# Side-chain edits in a minibinder for limonene-1,2-epoxide hydrolase

The starting design is a 67-residue minibinder that lays two helices against a bacterial limonene-1,2-epoxide hydrolase. None of these binders has been made or assayed, and all structures and binding effects are computed.

Target sequence: MDADQIIRTFCEHWNRSDVDAIVDSFTDDALYHNIPMEPCQGKDAIRAFIGGMFGGMAKSVHFEIKHQVVNRLVVMNERIDTLVLQDREVRLPVCGIFELTEGGKISAWRDYFDLAQFTGQ

Starting binder sequence: MKKTKKEKKREKQLKELKKSFKKLKKFAKDFLDEMIKKGKDKKEIKKVRKAFSKFFFLFYIMIARLQ

Predicted starting complex, target first:
């Protein structure tokens, strides 16, 4: 399994706004947690969040990986996320931690970032 | 015509944010309605409501910043 490539491919799903591919990358019971907010538990909640992002909040999202390191089934990256919202563009520094199953699915994803930079404070 | 350039930009941003929020509210309603029609478990529906609440919280903060 190439954990580095799995997460780079996952980021490309975001870059293409491919909601189905994003959701299909998770296990059924996965935890997606934007740390400043409450977590999303399970594929239905994850799909609602991802779909809401592209269906209401953002015109597009782009993940630029600055650094990525792998320790077996754990992948950590530093990114600049560019979110094109209806009213403005946000460039958000993010540190992400991904936990993979042996089958190469994401079982947990935590993003650490400054919420104030996203909301425009 | 009493508005400064900065005030006009803020009003435009607020208008776009409110449009975006309206689109999100419709998306969320349609999503939840579909889950109910499909007989999804109440626990899963609750988790989905929580996911959408994150966006509502973000919109309230962003709108408040511009007012």
């Amino acid at each position: 399994m190439d954990a580095d490539q799995i997460i780079r491919t996952f980021c490309e799903h975001w870059n293409r706004s491919d909601v189905d591919a994003i959701v299909d990358s998770f296990t059924d019971d996965a935890l997606y947690h934007n740390i400043p907010m409450e977590p999303c538990q399970g594929k239905d909640a994850i799909r609602a969040f991802i779909g809401g992002m592209f269906g209401g909040m953002a015109k597009s999202v782009h993940f630029e990986i600055k650094h990525q390191v792998v320790n077996r089934l754990v992948v950590m990256n530093e990114r600049i996320d560019t979110l094109v919202l209806q009213d403005r563009e946000v460039r958000l520094p993010v540190c992400g931690i991904f936990e993979l199953t042996e089958g190469g699915k994401i079982s947990a994803w935590r993003d650490y970032f400054d919420l104030a930079q996203f909301t425009g404070q | 015509m009493k508005k400064t350039k900065k005030e006009k930009k803020r009003e435009k941003q607020l208008k776009e944010l409110k449009k975006s929020f309206k689109k999100l509210k419709k998306f969320a309603k349609d999503f939840l309605d579909e889950m109910i029609k499909k007989g999804k478990d109440k626990k899963e529906i609750k988790k989905v409501r929580k996911a959408f609440s994150k966006f509502f919280f973000l919109f309230y903060i962003m709108i408040a910043r511009l007012q």

The binder's first helix runs from the target loop bearing Gln86 and Asp87 to a target helix that presents Asp44, Ala48, Gly51 and Gly52. Its second helix returns along that helix, crosses target Phe49, Met37 and Met57, and ends near target Thr119. Each mutant is made from the best design so far, called the parent, and compared with it. Edited positions always belong to the binder.

## 1. Position 17

For the leucine 17 to methionine mutant, predicted affinity falls sharply relative to the parent. Leu17, in the first helix, rests against target Asp87, whereas the mutant has no reliably modelled complex. Methionine is similarly hydrophobic but unbranched and more flexible, so shape may matter here, although this modest contact does not explain so large a loss.

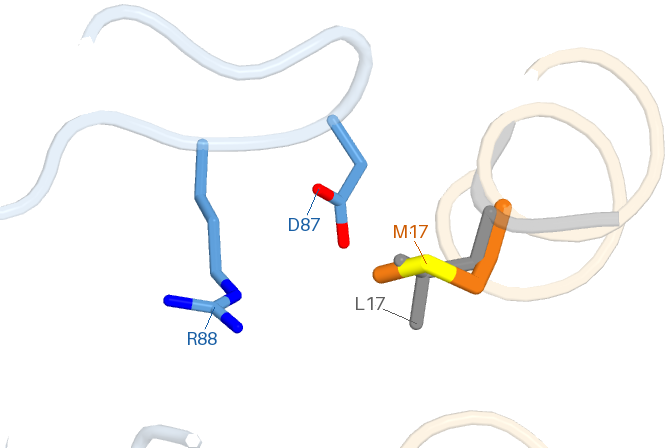
Leucine 17 to methionine near target Asp87 and Arg88, with the old side chain gray, the new one orange and target residues blue. Throughout, dashed lines are the polar contacts of just the one model drawn; the text follows the consensus of the predictions, so the two can differ.

## 2. Position 13

Glutamine 13 to arginine is predicted to be an affinity-enhancing change. Gln13, a turn earlier in the same helix, lies against target Asp87. Arginine keeps that contact and adds a salt bridge to the carboxylate. It also brings positive charge near target Arg88, but the attraction apparently outweighs the repulsion. This mutant becomes the parent.

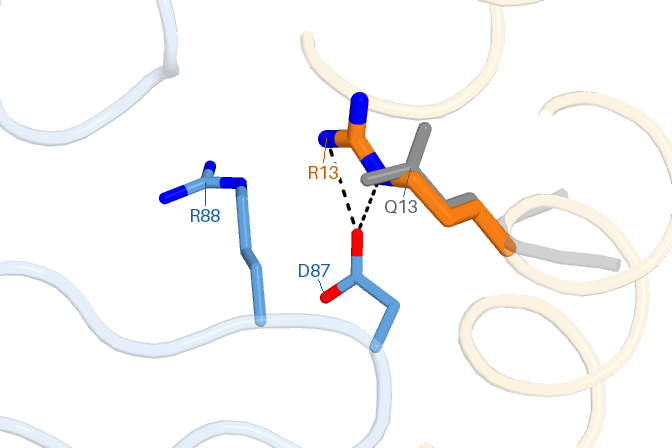
Glutamine 13 to arginine beside target Asp87 and Arg88.

## 3. Position 31

With phenylalanine 31 changed to methionine, binding is presumably much reduced. Phe31, late in the first helix, covers target Arg47 and Ala48, and without it the binder cannot be placed with confidence. A flexible chain may be a poor substitute for a broad, rigid ring on this stretch of target helix.

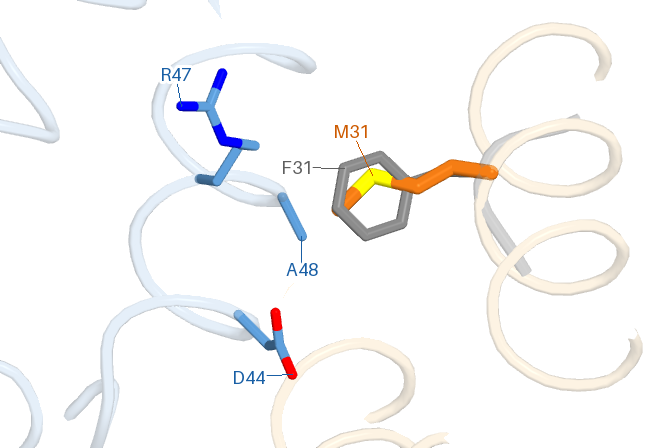
Phenylalanine 31 to methionine, overlaid on the parent's pose, with target Asp44, Arg47 and Ala48.

## 4. Positions 13, 16, 48 and 55

This mutant combines arginine 13 to lysine, glutamate 16 to lysine, valine 48 to alanine and phenylalanine 55 to tyrosine. Its computed affinity comes out far behind the parent's, with no dependable pose. In the parent, Arg13 and Glu16 meet the target's Asp87 loop, Val48 touches target Asp44 and Ala48, and Phe55 sits among target Phe49, Gly52, Met53 and Met57. A tyrosine hydroxyl could be costly in that nonpolar patch, but the four effects cannot be separated.

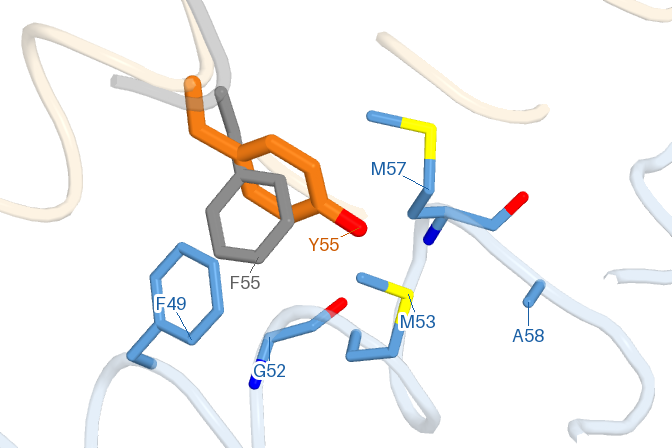
Phenylalanine 55 to tyrosine, overlaid on the parent's pose, with target Phe49, Gly52, Met53, Met57 and Ala58.

## 5. Positions 16, 17, 47 and 59

For the mutant with glutamate 16 to valine, leucine 17 to valine, lysine 47 to arginine and phenylalanine 59 to leucine, predicted affinity drops steeply. No credible complex emerges. The parent's Glu16 and Leu17 contact the target's Asp87 loop, Lys47 grazes target Gln41 and Ala45, and Phe59 lies on target Met57. Adjacent beta-branched valines may weaken the first helix, and leucine offers less surface than phenylalanine, though neither cause is isolated.

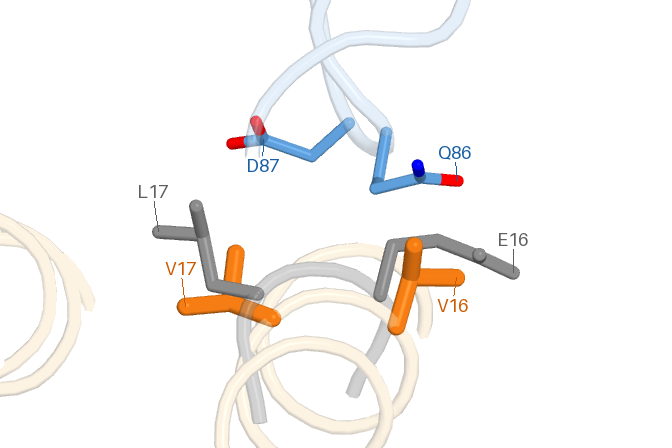
Glutamate 16 to valine and leucine 17 to valine near target Gln86 and Asp87.

## 6. Position 48

Valine 48 to methionine is a strongly affinity-reducing change in the prediction. Val48, in the second helix, fits against target Asp44 and Ala48, while the mutant's placement is uncertain. The two helices probably approach too closely here to accommodate a longer side chain.

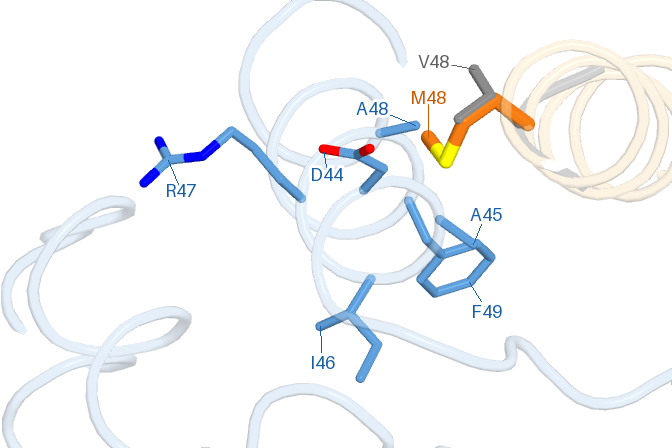
Valine 48 to methionine, overlaid on the parent's pose, with target Asp44 through Phe49.

## 7. Position 24

With leucine 24 changed to methionine, binding is presumably enhanced. Leu24, midway along the first helix, contacts target Gly52, and methionine extends to target Gly56 and Met57 as well. Glycines leave the backbone exposed, and a long, pliable side chain plausibly covers it better. The predicted gain comes despite a lost hydrogen bond from binder Lys54 to the backbone of target Pro39. Met24 is carried forward.

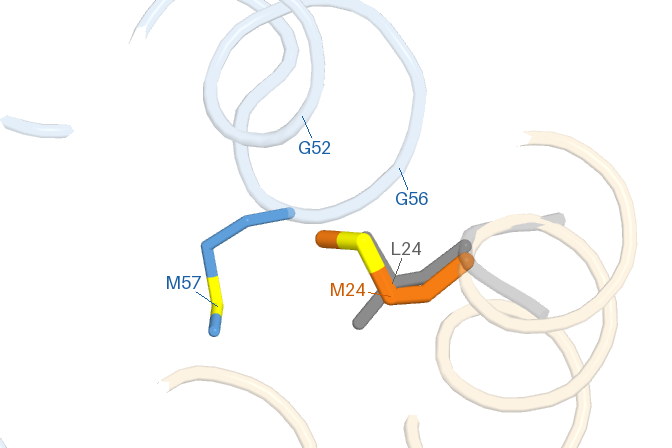
Leucine 24 to methionine with target Gly52, Gly56 and Met57.

## 8. Positions 17, 24, 44 and 65

With leucine 17 to serine, methionine 24 to glutamine, glutamate 44 to asparagine and arginine 65 to glutamine, modelled affinity comes out well behind the parent's. The pose is no longer trustworthy. Polar groups replace the hydrophobic side chains facing target Asp87 and the Gly52 patch, and the arginine that hydrogen bonds to the backbone of target Gly120 is gone. Any benefit from removing the binder's negative charge near target Asp44 is hidden in the combined result.

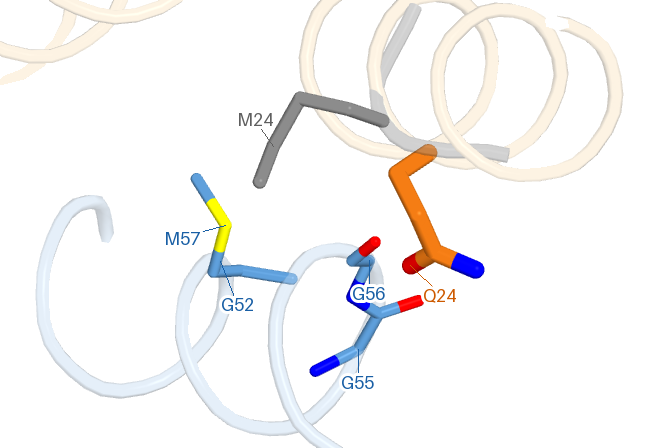
Methionine 24 to glutamine, overlaid on the parent's pose, with target Gly52, Gly55, Gly56 and Met57.

## 9. Position 47

For the lysine 47 to aspartate mutant, predicted affinity falls. Both side chains only brush target Gln41 and Ala45, so direct contacts do not account for the loss. The reversed charge may be unwelcome near target Asp44, and aspartate is also a poorer helix former than lysine.

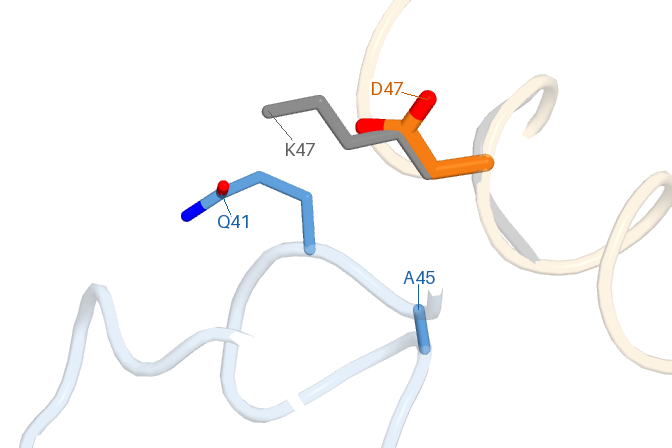
Lysine 47 to aspartate near target Gln41 and Ala45.

## 10. Positions 13, 27, 35 and 51

Together, arginine 13 to histidine, phenylalanine 27 to asparagine, methionine 35 to histidine and alanine 51 to leucine make a strongly affinity-reducing change, as computed. The mutant has no convincing binding mode. It gives up the arginine paired with target Asp87, the ring over target Gly51, Gly52 and Gly55, and the methionine on target Asp44. It also adds bulk where Ala51 lightly meets target Cys40, Ala45, Ala48 and Phe49. Any of these could contribute.

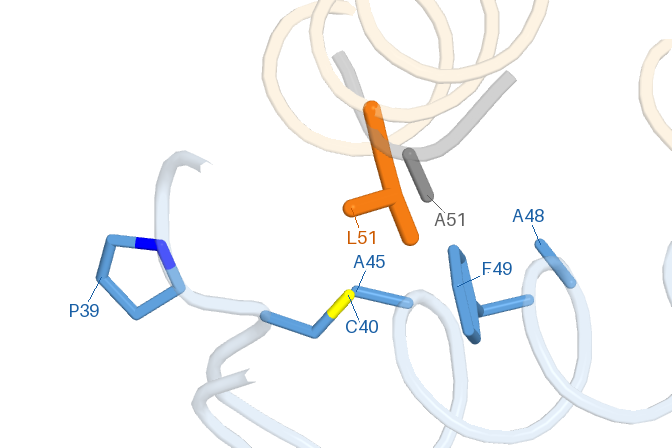
Alanine 51 to leucine, overlaid on the parent's pose, with target Pro39, Cys40, Ala45, Ala48 and Phe49.

## 11. Position 55

With phenylalanine 55 changed to methionine, binding is presumably reduced. Methionine reaches the same target residues, Phe49, Gly52, Met53 and Met57, but probably fills the space between them less fully than the ring. The neighbouring binder Lys54 also loses its contact with target Phe49 and its hydrogen bond to the backbone of target Glu38, which suggests a local shift.

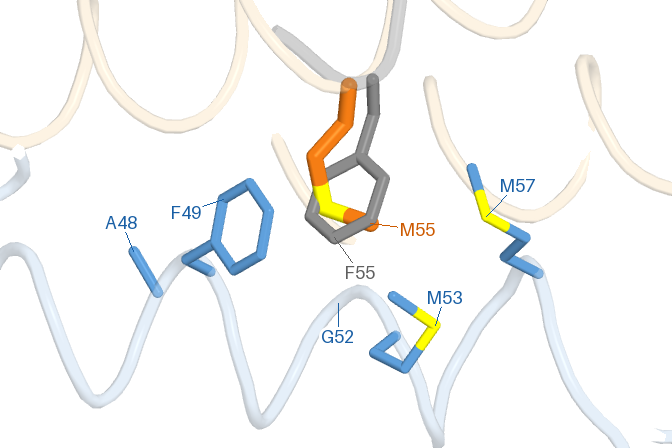
Phenylalanine 55 to methionine among target Ala48, Phe49, Gly52, Met53 and Met57.

## 12. Position 58

The predicted affinity of the leucine 58 to methionine mutant comes out far behind the parent's. Either residue, projecting from the second helix, contacts target Met37, Met57 and Phe118, so the partners alone do not explain the drop. Branched leucine may fit this hydrophobic site more snugly and give up less freedom on burial.

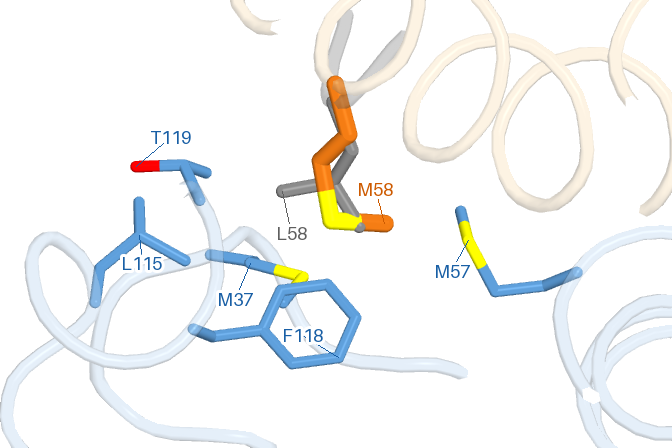
Leucine 58 to methionine among target Met37, Met57, Leu115, Phe118 and Thr119.

## 13. Position 31

For the phenylalanine 31 to leucine mutant, expected affinity falls sharply. The parent's ring lies on target Arg47 and Ala48, and leucine, like methionine before it, yields no reliable complex. Two aliphatic replacements with the same result suggest that this position needs the size or flat face of an aromatic ring.

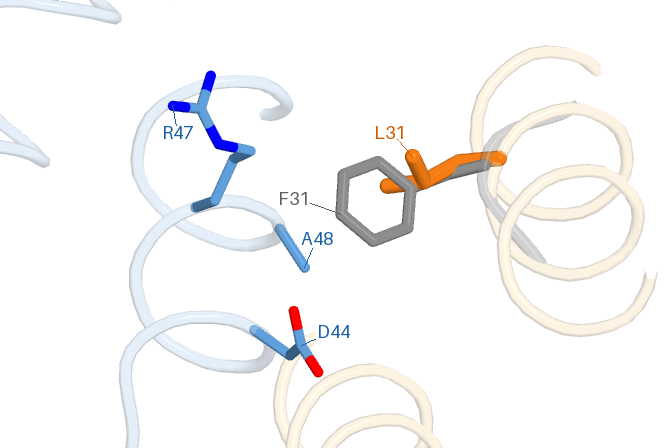
Phenylalanine 31 to leucine, overlaid on the parent's pose, with target Asp44, Arg47 and Ala48.

## 14. Position 16

Glutamate 16 to serine is predicted to be an essentially affinity-neutral change. Serine, like glutamate, contacts target Gln86 and Asp87. Removing a negative charge beside the aspartate might help, while a shorter side chain with less helical preference might cost as much. The parent is retained.

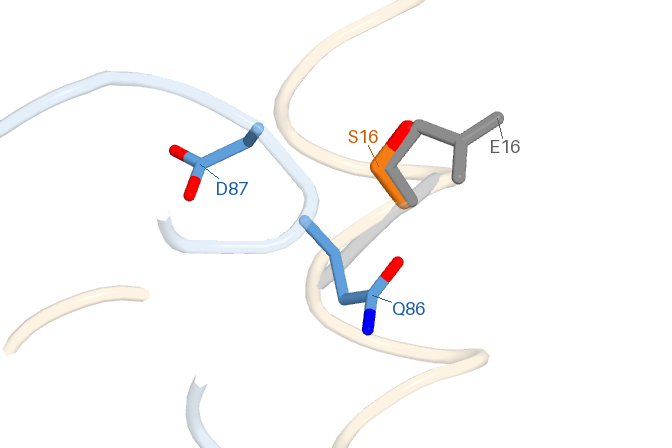
Glutamate 16 to serine beside target Gln86 and Asp87.

## 15. Position 16

With glutamate 16 changed to glutamine, binding is presumably enhanced. The target partners remain Gln86 and Asp87. Given the result with serine, removing the charge seems insufficient by itself. Glutamine also preserves the length of glutamate and offers an amide that can donate hydrogen bonds, which may suit this acidic loop. This mutant becomes the parent.

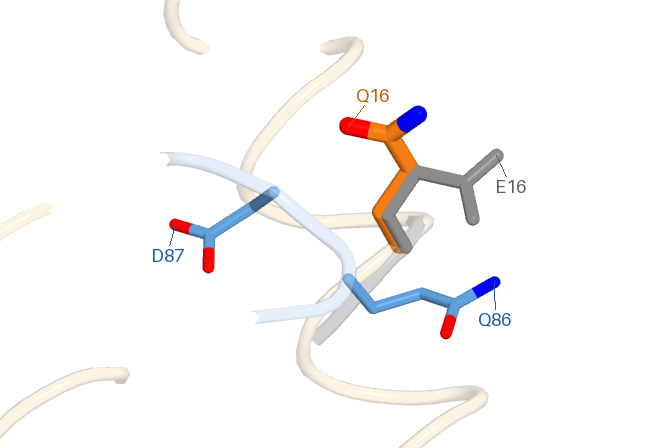
Glutamate 16 to glutamine beside target Gln86 and Asp87.

## 16. Positions 21, 47, 48 and 54

This mutant combines phenylalanine 21 to glutamate, lysine 47 to arginine, valine 48 to alanine and lysine 54 to glutamine. Its computed affinity comes out ahead of the parent's. Position 21 has no persistent target contact before or after. Binder Arg47 settles more fully on target Gln41, while binder Ala48 only skims the helix that valine pressed against. Gln54 keeps the lysine's contacts with target Met37, Glu38 and Phe49, including the hydrogen bond to the Glu38 backbone.

Elsewhere, binder Lys40 gains packing on target Asp44, and binder Arg65 contacts target Gly120 and hydrogen bonds to its backbone. No single edit can be credited, and all four are carried forward. The edits at 47 and 48 appeared in mutants 5 and 4 respectively, so a poor combination need not rule out its members.

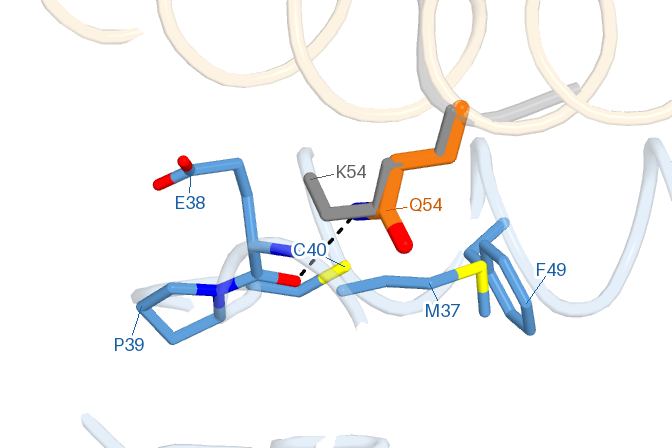
Lysine 54 to glutamine with target Met37, Glu38, Pro39, Cys40 and Phe49.

## 17. Position 54

For the glutamine 54 to methionine mutant, predicted affinity stays roughly level. Methionine still lies on target Met37, Glu38 and Phe49 but cannot keep the hydrogen bond to the Glu38 backbone. Either that bond contributes little or nonpolar packing compensates for it. Gln54 stays.

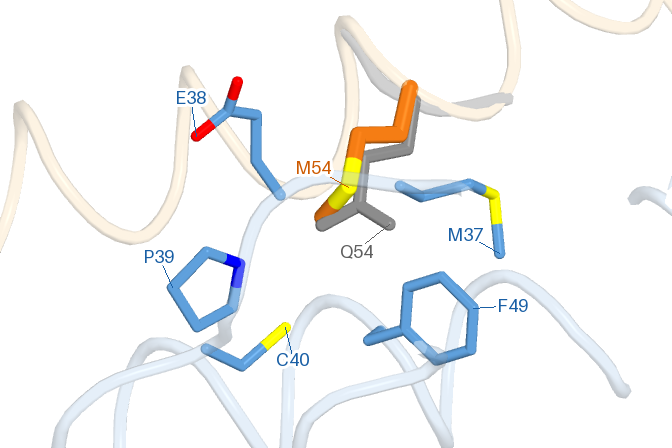
Glutamine 54 to methionine with target Met37, Glu38, Pro39, Cys40 and Phe49.

## 18. Position 50

Lysine 50 to tyrosine is close to an affinity-neutral change in the model. Lys50, in the second helix, makes only glancing contact with target Glu38, and tyrosine finds no lasting partner. The position appears too peripheral for a ring to help, and the parent is unchanged.

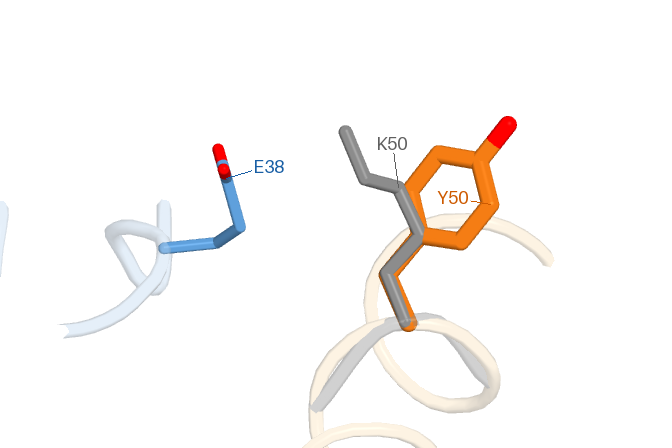
Lysine 50 to tyrosine near target Glu38.

## The best design and what the target favors

The best design is mutant 16, with a confidently modelled interface and predicted binding far better than the starting design's. It carries Arg13, Gln16, Glu21, Met24, Arg47, Ala48 and Gln54. In its complex, Gln16 also hydrogen bonds to the backbone of target Gln86.

Final binder sequence: MKKTKKEKKREKRLKQLKKSEKKMKKFAKDFLDEMIKKGKDKKEIKRARKAFSQFFFLFYIMIARLQ

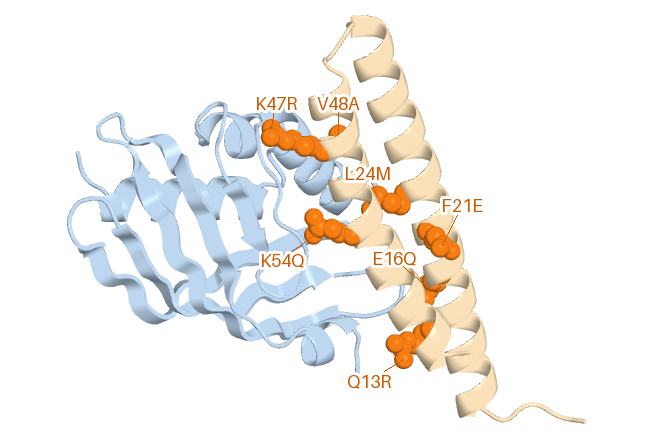
The final complex, with the target pale blue, the binder pale orange and side chains that differ from the start as orange spheres.

The predictions favor a hydrophobic centre with closely matched shapes: methionine at binder position 24 over the target's glycine-rich patch, phenylalanine at 31 on target Arg47 and Ala48, phenylalanine at 55 beside target Phe49, and leucine at 58 among target Met37, Met57 and Phe118. Binder Phe27 and Phe59 extend this surface but are never edited alone. At the target's Asp87 loop, the preferred residues are arginine at 13 for a salt bridge, a neutral amide at 16 and leucine at 17. Near target Asp44, the models favor a small side chain at 48 and a basic one at 47, while positions 50 and 54 are more forgiving.

The predictions argue against aliphatic replacements for Phe31, added length at 48 and aspartate at 47. They also disfavor methionine as a general hydrophobic substitute: it helps at 24, where it reaches new surface, but lowers predicted affinity at 17, 31, 48, 55 and 58.